Designing a minibinder against the DeaD helicase

How can a small helical protein cover a surface that mixes oily side chains with charged ones? Nonpolar groups gain from being shielded from water, while charges are costly to bury without a partner. That is the problem at this site on the helicase ATP-binding domain of DeaD, an ATP-dependent RNA helicase from Escherichia coli.

Target sequence: IPHLLNGRDVLGMAQTGSGKTAAFSLPLLQNLDPELKAPQILVLAPTRELAVQVAEAMTDFSKHMRGVNVVALYGGQRYDVQLRALRQGPQIVVGTPGRLLDHLKRGTLDLSKLSGLVLDEADEMLRMGFIEDVETIMAQIPEGHQTALFSATMPEAIRRITRRFMKEPQEV

Starting binder, 82 residues: SHLSKESQRQFKAMLRMLLRIVEALPDTPENRRVAAAIREAIRIVESGRGSHQAMFDRIGELAEDVLRLLRQDRAARAAAQQ

Predicted structure:
């Protein structure tokens, strides 16, 4: 099965733009099961703006896939709106770490079927104080998922994440 | 440097997905140009030459082009409905 997936975890040590985030989303979409109405792809982004941009790109790229739904979850949205969206069984969830962790603690988000995780702008998430939330989220993801981490810099806190949670990542 | 067989499969799958998206858009000169660039990237991947990073960067550029085409198509459809 490893040779049927995107392969190895990916570590990108460059400033991300929408291009590299979008490029990595393609292989995750390739392996997505539209009939499984549970989160399979999770993207962590440092800001509402980036989360919306990534969710829009994932929606555009999955437009031809019948039954695929994307949701963006971030602070400032009403919980009842987010809960209604989550009940639709989105396979792709994009969000900021704090709001995602809130949903995990409430039991309204379940990562047991997750196959792909993307950490976009990991050093920015560290700067904004999200790194503990990110680590808590990552600890709840089942073994066998693929992780892509993109970061312009690699301070020790981010290097620790790569050592703890990633397995022989392919550097790009 | 060379792409492994696994990387060739992965990159080709990414590029084929992009190509399918563009081929579903109207037949315009810009859409044709982007489709041709994607097909050239597929040929490069199939040759096995080059680095993983160079091809990943190229796929990122093509993905941005496709997103731009999709935004343009939405805008054109919205304008036609007015």
């Amino acid at each position: 099965i490893p040779h049927l997936l995107n392969g190895r975890d990916v570590l990108g040590m460059a400033q991300t733009g929408s291009g590299k985030t979008a490029a990595f989303s393609l292989p995750l979409l390739q392996n997505l099961d539209p009939e499984l109405k549970a989160p399979q792809i999770l993207v962590l982004a440092p800001t509402r703006e980036l989360a919306v941009q990534v969710a829009e790109a994932m929606t555009d790229f999955s437009k031809h896939m019948r039954g695929v739904n994307v949701v963006a979850l971030y602070g400032g949205q009403r919980y009842d709106v987010q809960l209604r969206a989550l009940r639709q069984g989105p396979q792709i969830v994009v969000g900021t770490p704090g709001r995602l962790l809130d949903h995990l603690k409430r039991g309204t988000l379940d990562l047991s079927k997750l196959s792909g995780l993307v950490l976009d702008e990991a050093d920015e998430m560290l700067r904004m104080g999200f790194i503990e939330d990110v680590e808590t989220i990552m600890a709840q993801i089942p073994e066998g998922h693929q992780t892509a981490l993109f970061s312009a810099t690699m301070p020790e806190a981010i290097r620790r994440i790569t050592r703890r949670f990633m397995k022989e990542p392919q550097e790009v | 440097s060379h792409l492994s067989k696994e990387s060739q499969r992965q990159f080709k799958a990414m590029l084929r997905m992009l190509l399918r998206i563009v081929e579903a858009l109207p037949d315009t000169p810009e859409n044709r140009r982007v489709a041709a660039a994607i097909r050239e990237a597929i040929r490069i991947v199939e040759s096995g030459r080059g680095s993983h990073q160079a091809m990943f960067d190229r796929i990122g550029e093509l993905a941005e082009d496709v997103l731009r085409l999709l935004r343009q198509d939405r805008a054109a459809r919205a304008a036609a409905q007015q």

All structures and changes in binding described here come from computation, with nothing measured in a laboratory. Each variant makes replacements in the running best, initially the starting binder, and they are carried forward only if it ranks better.

1. What does M17A do in helix 1, where the methionine rests against target L26? Result: The variant ranks about the same. Alanine still reaches L26, suggesting that this contact does not need a long side chain.

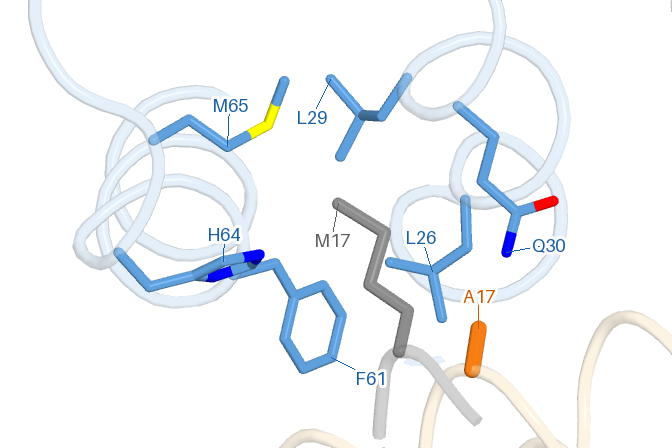
M17A near target L26, Q30 and F61, with the old side chain gray, the new one orange and target residues blue. Only one of the repeated predictions is pictured each time, with dashes for its possible hydrogen bonds; the description keeps to bonds found in a majority of the models.

2. Binder I21, also in helix 1, lies against target F61. How does I21L fare? Result: Predicted binding is essentially unchanged. Leucine meets the same ring, and the two similarly sized nonpolar residues appear interchangeable here.

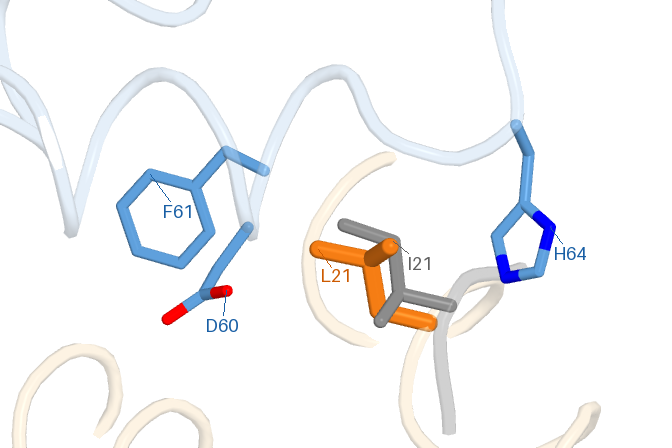
I21L beside target D60, F61 and H64.

3. What about Q10I/I21L/H52N? Binder Q10 hydrogen-bonds to the backbone of target L5 and N6, binder I21 meets target F61, and binder H52 has no steady partner. Result: The variant ranks better and becomes the running best. I10 nestles against target L5, F24 and Q170, L21 keeps the F61 contact, and N52 reaches target V172. Since I21L alone changed little, the new packing at 10 or 52 probably helps, though neither is tested separately.

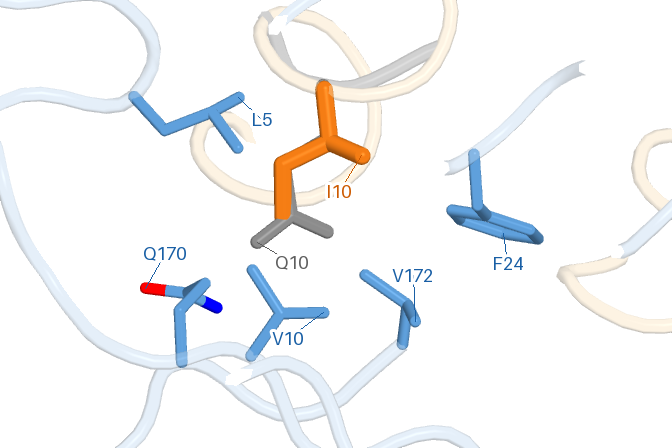
Q10I among target L5, F24 and Q170, with the old binder laid onto the new pose.

4. What follows from L18S, at a leucine touching target L26 and F61? Result: The modelled interaction gets weaker. Serine only grazes L26 and misses F61, so it is probably too small and polar for this patch.

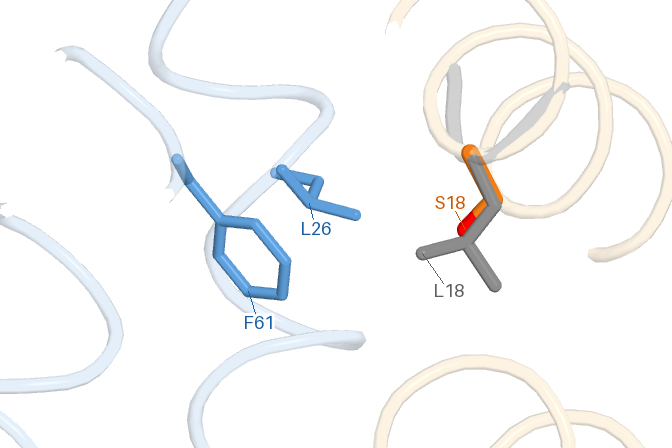
L18S beside target L26 and F61.

5. Binder F11 only brushes target V172. What is the effect of F11V? Result: The variant ranks far worse. Valine has no steady target contact, and binder N52 loses its packing against V172. The ring may brace this end of the binder, but its slight contact does not explain so large a drop.

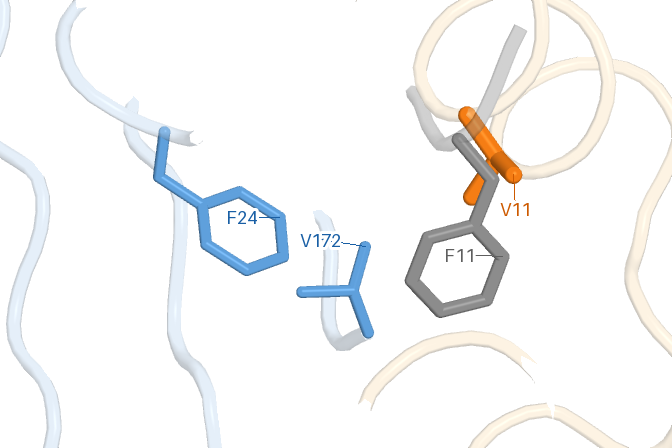
F11V near target F24 and V172.

6. What happens when R16E reverses a charge that has no steady target partner? Result: The predicted effect is neutral. Glutamate finds no partner either, consistent with a position outside the interface.

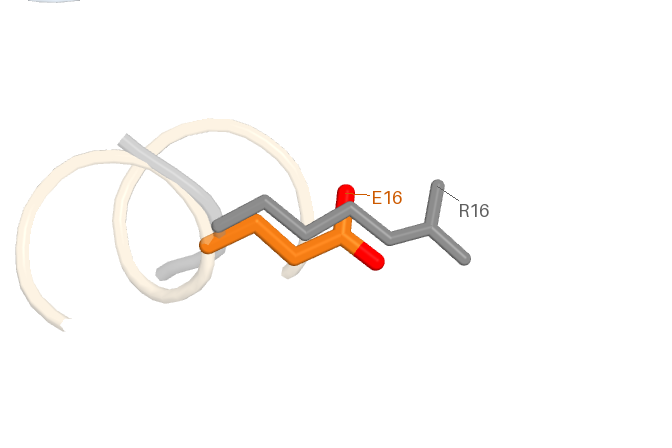
R16E, with no target residue close enough to draw.

7. In the running best, R71 of helix 3 forms a salt bridge with target D60. How does R71L compare? Result: It is predicted to bind much more weakly. Leucine makes no lasting contact, and binder E64 loses its hydrogen bond to the backbone of target G19. Losing the charge pair likely loosens helix 3.

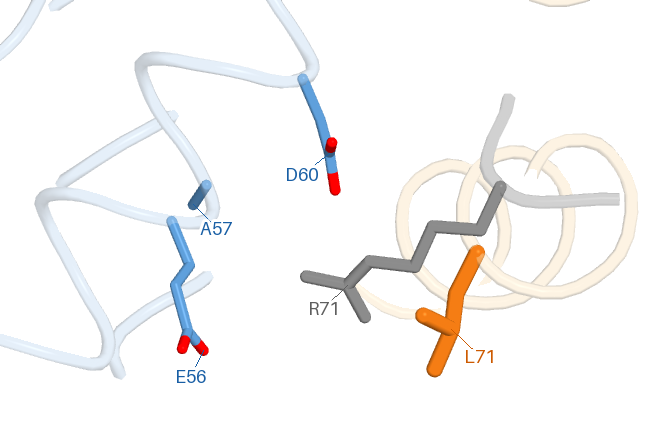
R71L near target E56, A57 and D60.

8. What does S7Y/F11Y/V66N do to three light contacts, those of S7 with target E171 and V172, F11 with target V172, and V66 with target F61? Result: The predicted effect is strongly negative. Y7 lies against target Q170 and V172 and hydrogen-bonds to the E171 backbone, Y11 meets target F24, and N66 still only skims F61. The added contacts do not explain the loss, though crowding or burial of polar groups might.

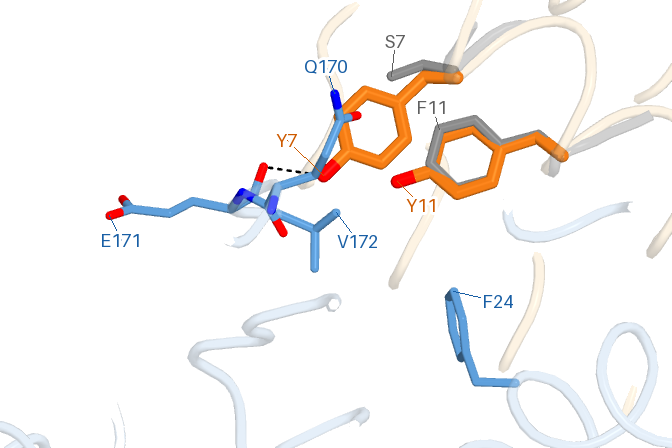
S7Y/F11Y near target F24, Q170, E171 and V172, with the old binder laid onto the new pose.

9. Binder L21 presses on target F61, which binder V66 just brushes. What comes of L21Y/V66F? Result: The variant ranks far worse. F66 now sits against F61, while Y21 shifts to target L26 and H64, and binder L70 loses its F61 contact. Two added rings may overfill this space.

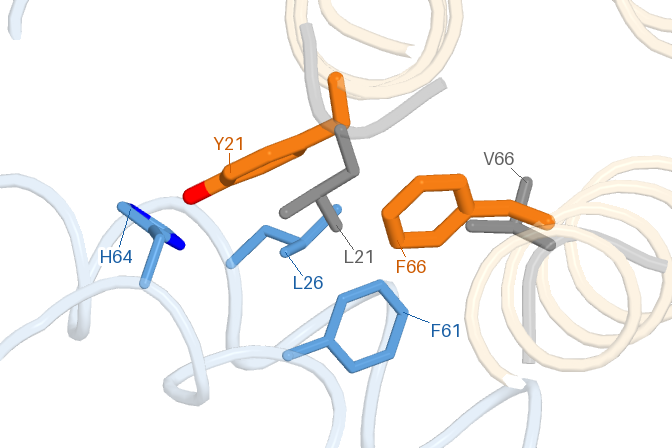
L21Y/V66F around target L26, F61 and H64.

10. How does R16E/M17A fare, with R16 lacking a steady partner and M17 now touching target L26 and Q30? Result: The pair is predicted to bind more tightly and is carried forward. E16 remains unpartnered, A17 keeps only L26, and binder R71 adds packing against target D60. Each replacement was neutral alone, M17A in an earlier background, and the contacts offer no clear reason for the joint gain.

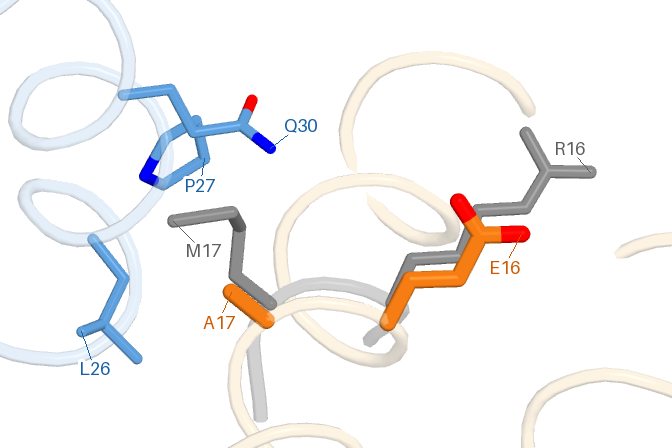
R16E/M17A with target L26, P27 and Q30.

11. What about S7T/N52E/D57L? Binder S7 grazes target E171 and V172, binder N52 touches V172 and hydrogen-bonds to its backbone, and binder D57 forms a salt bridge with target K20. Result: The modelled interaction weakens. T7 gains a hydrogen bond to target Q170, but E52 and L57 make only glancing contacts. The lost backbone bond and salt bridge plausibly outweigh that gain.

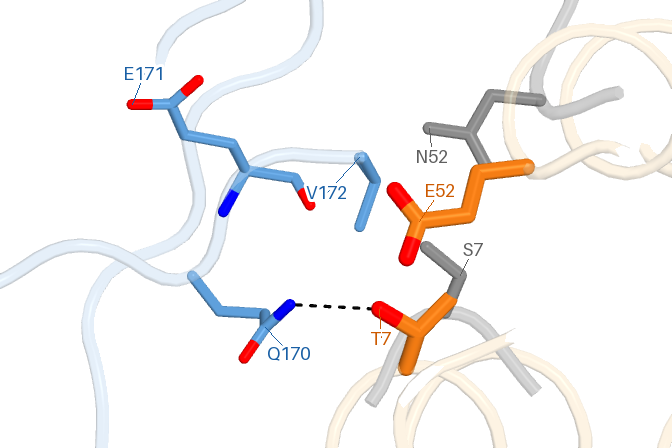
S7T/N52E beside target Q170, E171 and V172.

12. What does S7E/L21E do, where S7 skims target E171 and V172 and binder L21 covers target L26 and F61? Result: Predicted binding is much weaker. E7 just reaches E171, and E21 lies against the same two nonpolar residues as the leucine. Burying a charge there is the likelier cause, although E7 may contribute.

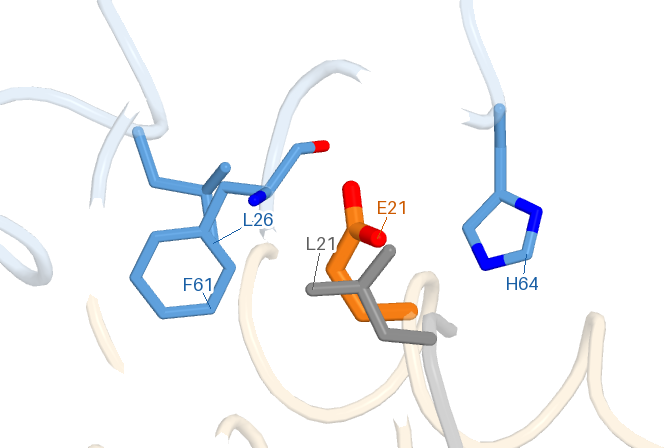
L21E beside target L26, F61 and H64.

13. Binder E6 contacts target L5 and Q170, and binder F56 contacts target A14 and F150. How does E6R/F56A compare? Result: It ranks far worse. R6 keeps Q170 but brings its positive charge close to target R8, while A56 merely brushes target K20. Charge repulsion and lost nonpolar packing could both be responsible.

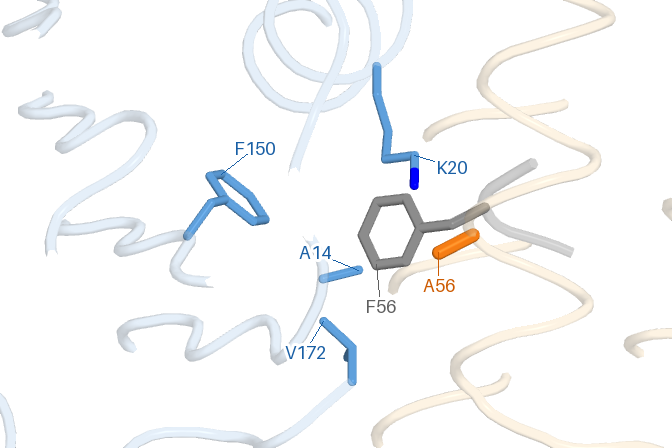
F56A among target A14, K20, F150 and V172.

14. What happens with M14K, at a methionine set against target A23, F24 and P27? Result: The predicted effect is strongly negative. The binder can no longer be placed with confidence, so its contacts are unknown. This nonpolar patch probably cannot compensate lysine for leaving water.

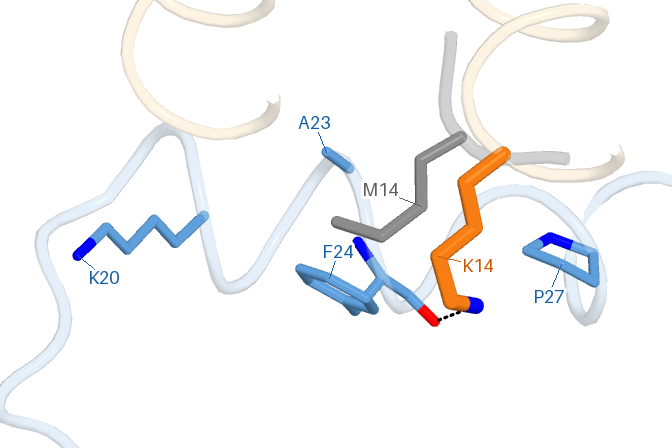
M14K near target K20, A23, F24 and P27.

15. What follows from R20P/A63N/E64I? Binder R20 grazes target Q30, and binder A63 and E64 touch target G19, with E64 also hydrogen-bonding to target S18 and the G19 backbone. Result: The variant ranks worse. P20 has no steady contact, and I64 touches G19 without either hydrogen bond. N63 bonds to that backbone instead and reaches target A23 and F61. The loss of glutamate or a proline distorting helix 1 could account for the drop.

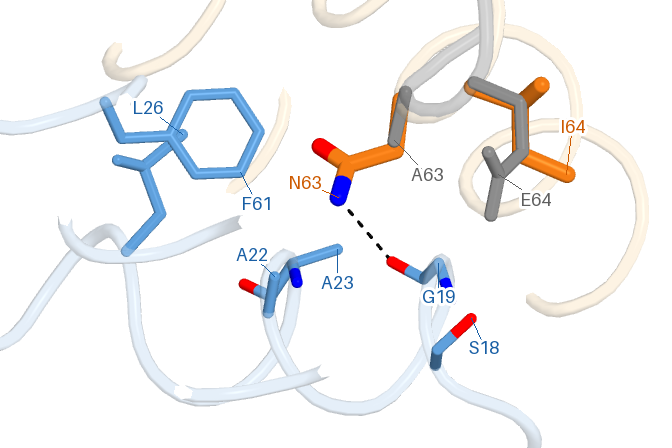
A63N/E64I near target S18, G19, A23 and F61.

16. Binder Q53 leans on target A14. What does Q53H change? Result: The ranking holds about level. Histidine makes no steady target contact, which suggests that the glutamine's contact contributes little.

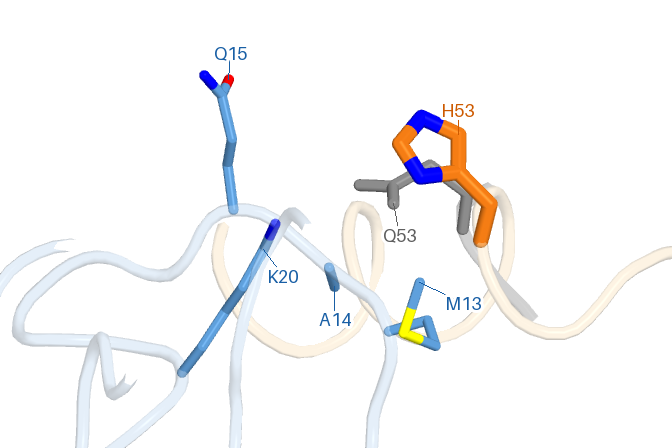
Q53H near target M13, A14, Q15 and K20.

17. How does M14P fare, replacing the methionine that meets target A23, F24 and P27? Result: The modelled interaction gets stronger, making this the running best. Proline keeps A23 and F24, and binder F11, F56 and I59 all gain packing against F24, although binder E64 loses its bond to target S18. Proline often disrupts helices, but it is compact and, unlike lysine, uncharged, so it may let its neighbors close around the target ring.

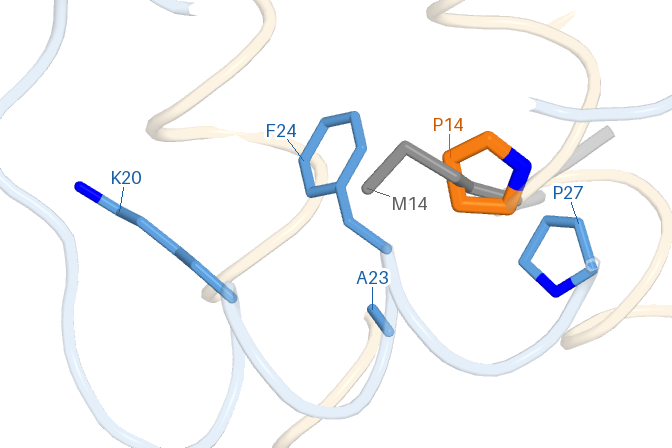
M14P near target K20, A23, F24 and P27.

18. Binder F56 now touches target G12, A14, F24, F150 and V172. What is the effect of F56L? Result: Predicted binding stays about the same, and F56 is retained. Leucine keeps A14, F24 and V172, so a sizeable nonpolar side chain seems sufficient without a ring.

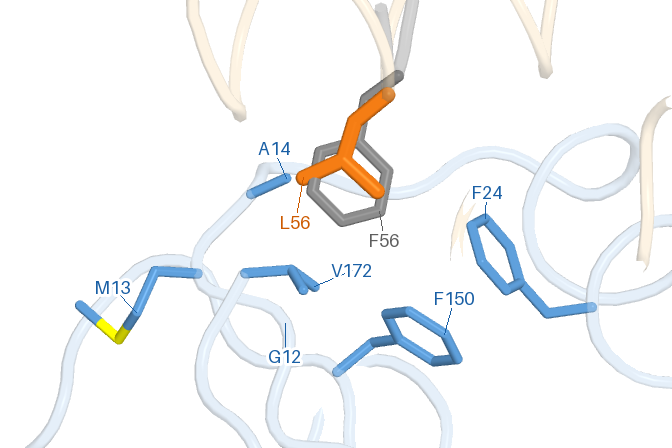
F56L among target G12, A14, F24, F150 and V172.

The overall best is variant 17, carrying Q10I/M14P/R16E/M17A/I21L/H52N. It ranks far better than the starting binder, and its interface is predicted with confidence.

Final sequence: SHLSKESQRIFKAPLEALLRLVEALPDTPENRRVAAAIREAIRIVESGRGSNQAMFDRIGELAEDVLRLLRQDRAARAAAQQ

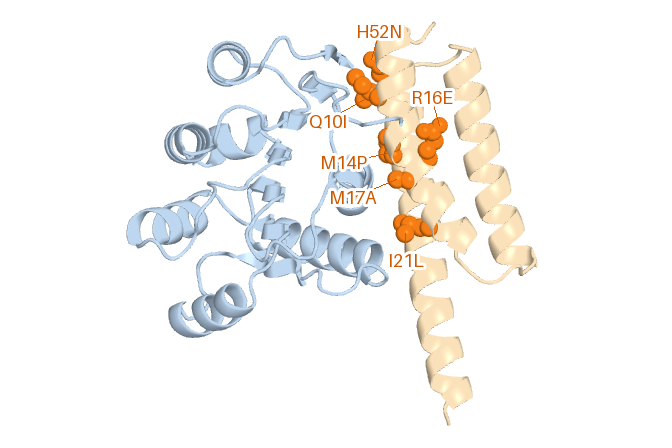
The final complex, with the target pale blue, the binder pale orange and side chains that differ from the start as orange spheres.

What does this target want from a binder? The predictions favor two nonpolar clusters. Around target F24 and V172, these are binder I10, F11, a compact P14, I59, and phenylalanine or leucine at 56. Over target L26 and F61, they are binder L18 and leucine or isoleucine at 21, joined by V66, L67 and L70, with alanine sufficient at 17.

At the edges, the favored design pairs binder R71 and R74 with target D60, and binder D57 with target K20, though only R71 is tested alone. The predictions disfavor lysine at 14, serine at 18, valine at 11 and leucine at 71. Combined replacements also warn, less certainly, against a charge at 21, rings at both 21 and 66, alanine at 56 and a positive charge beside target R8.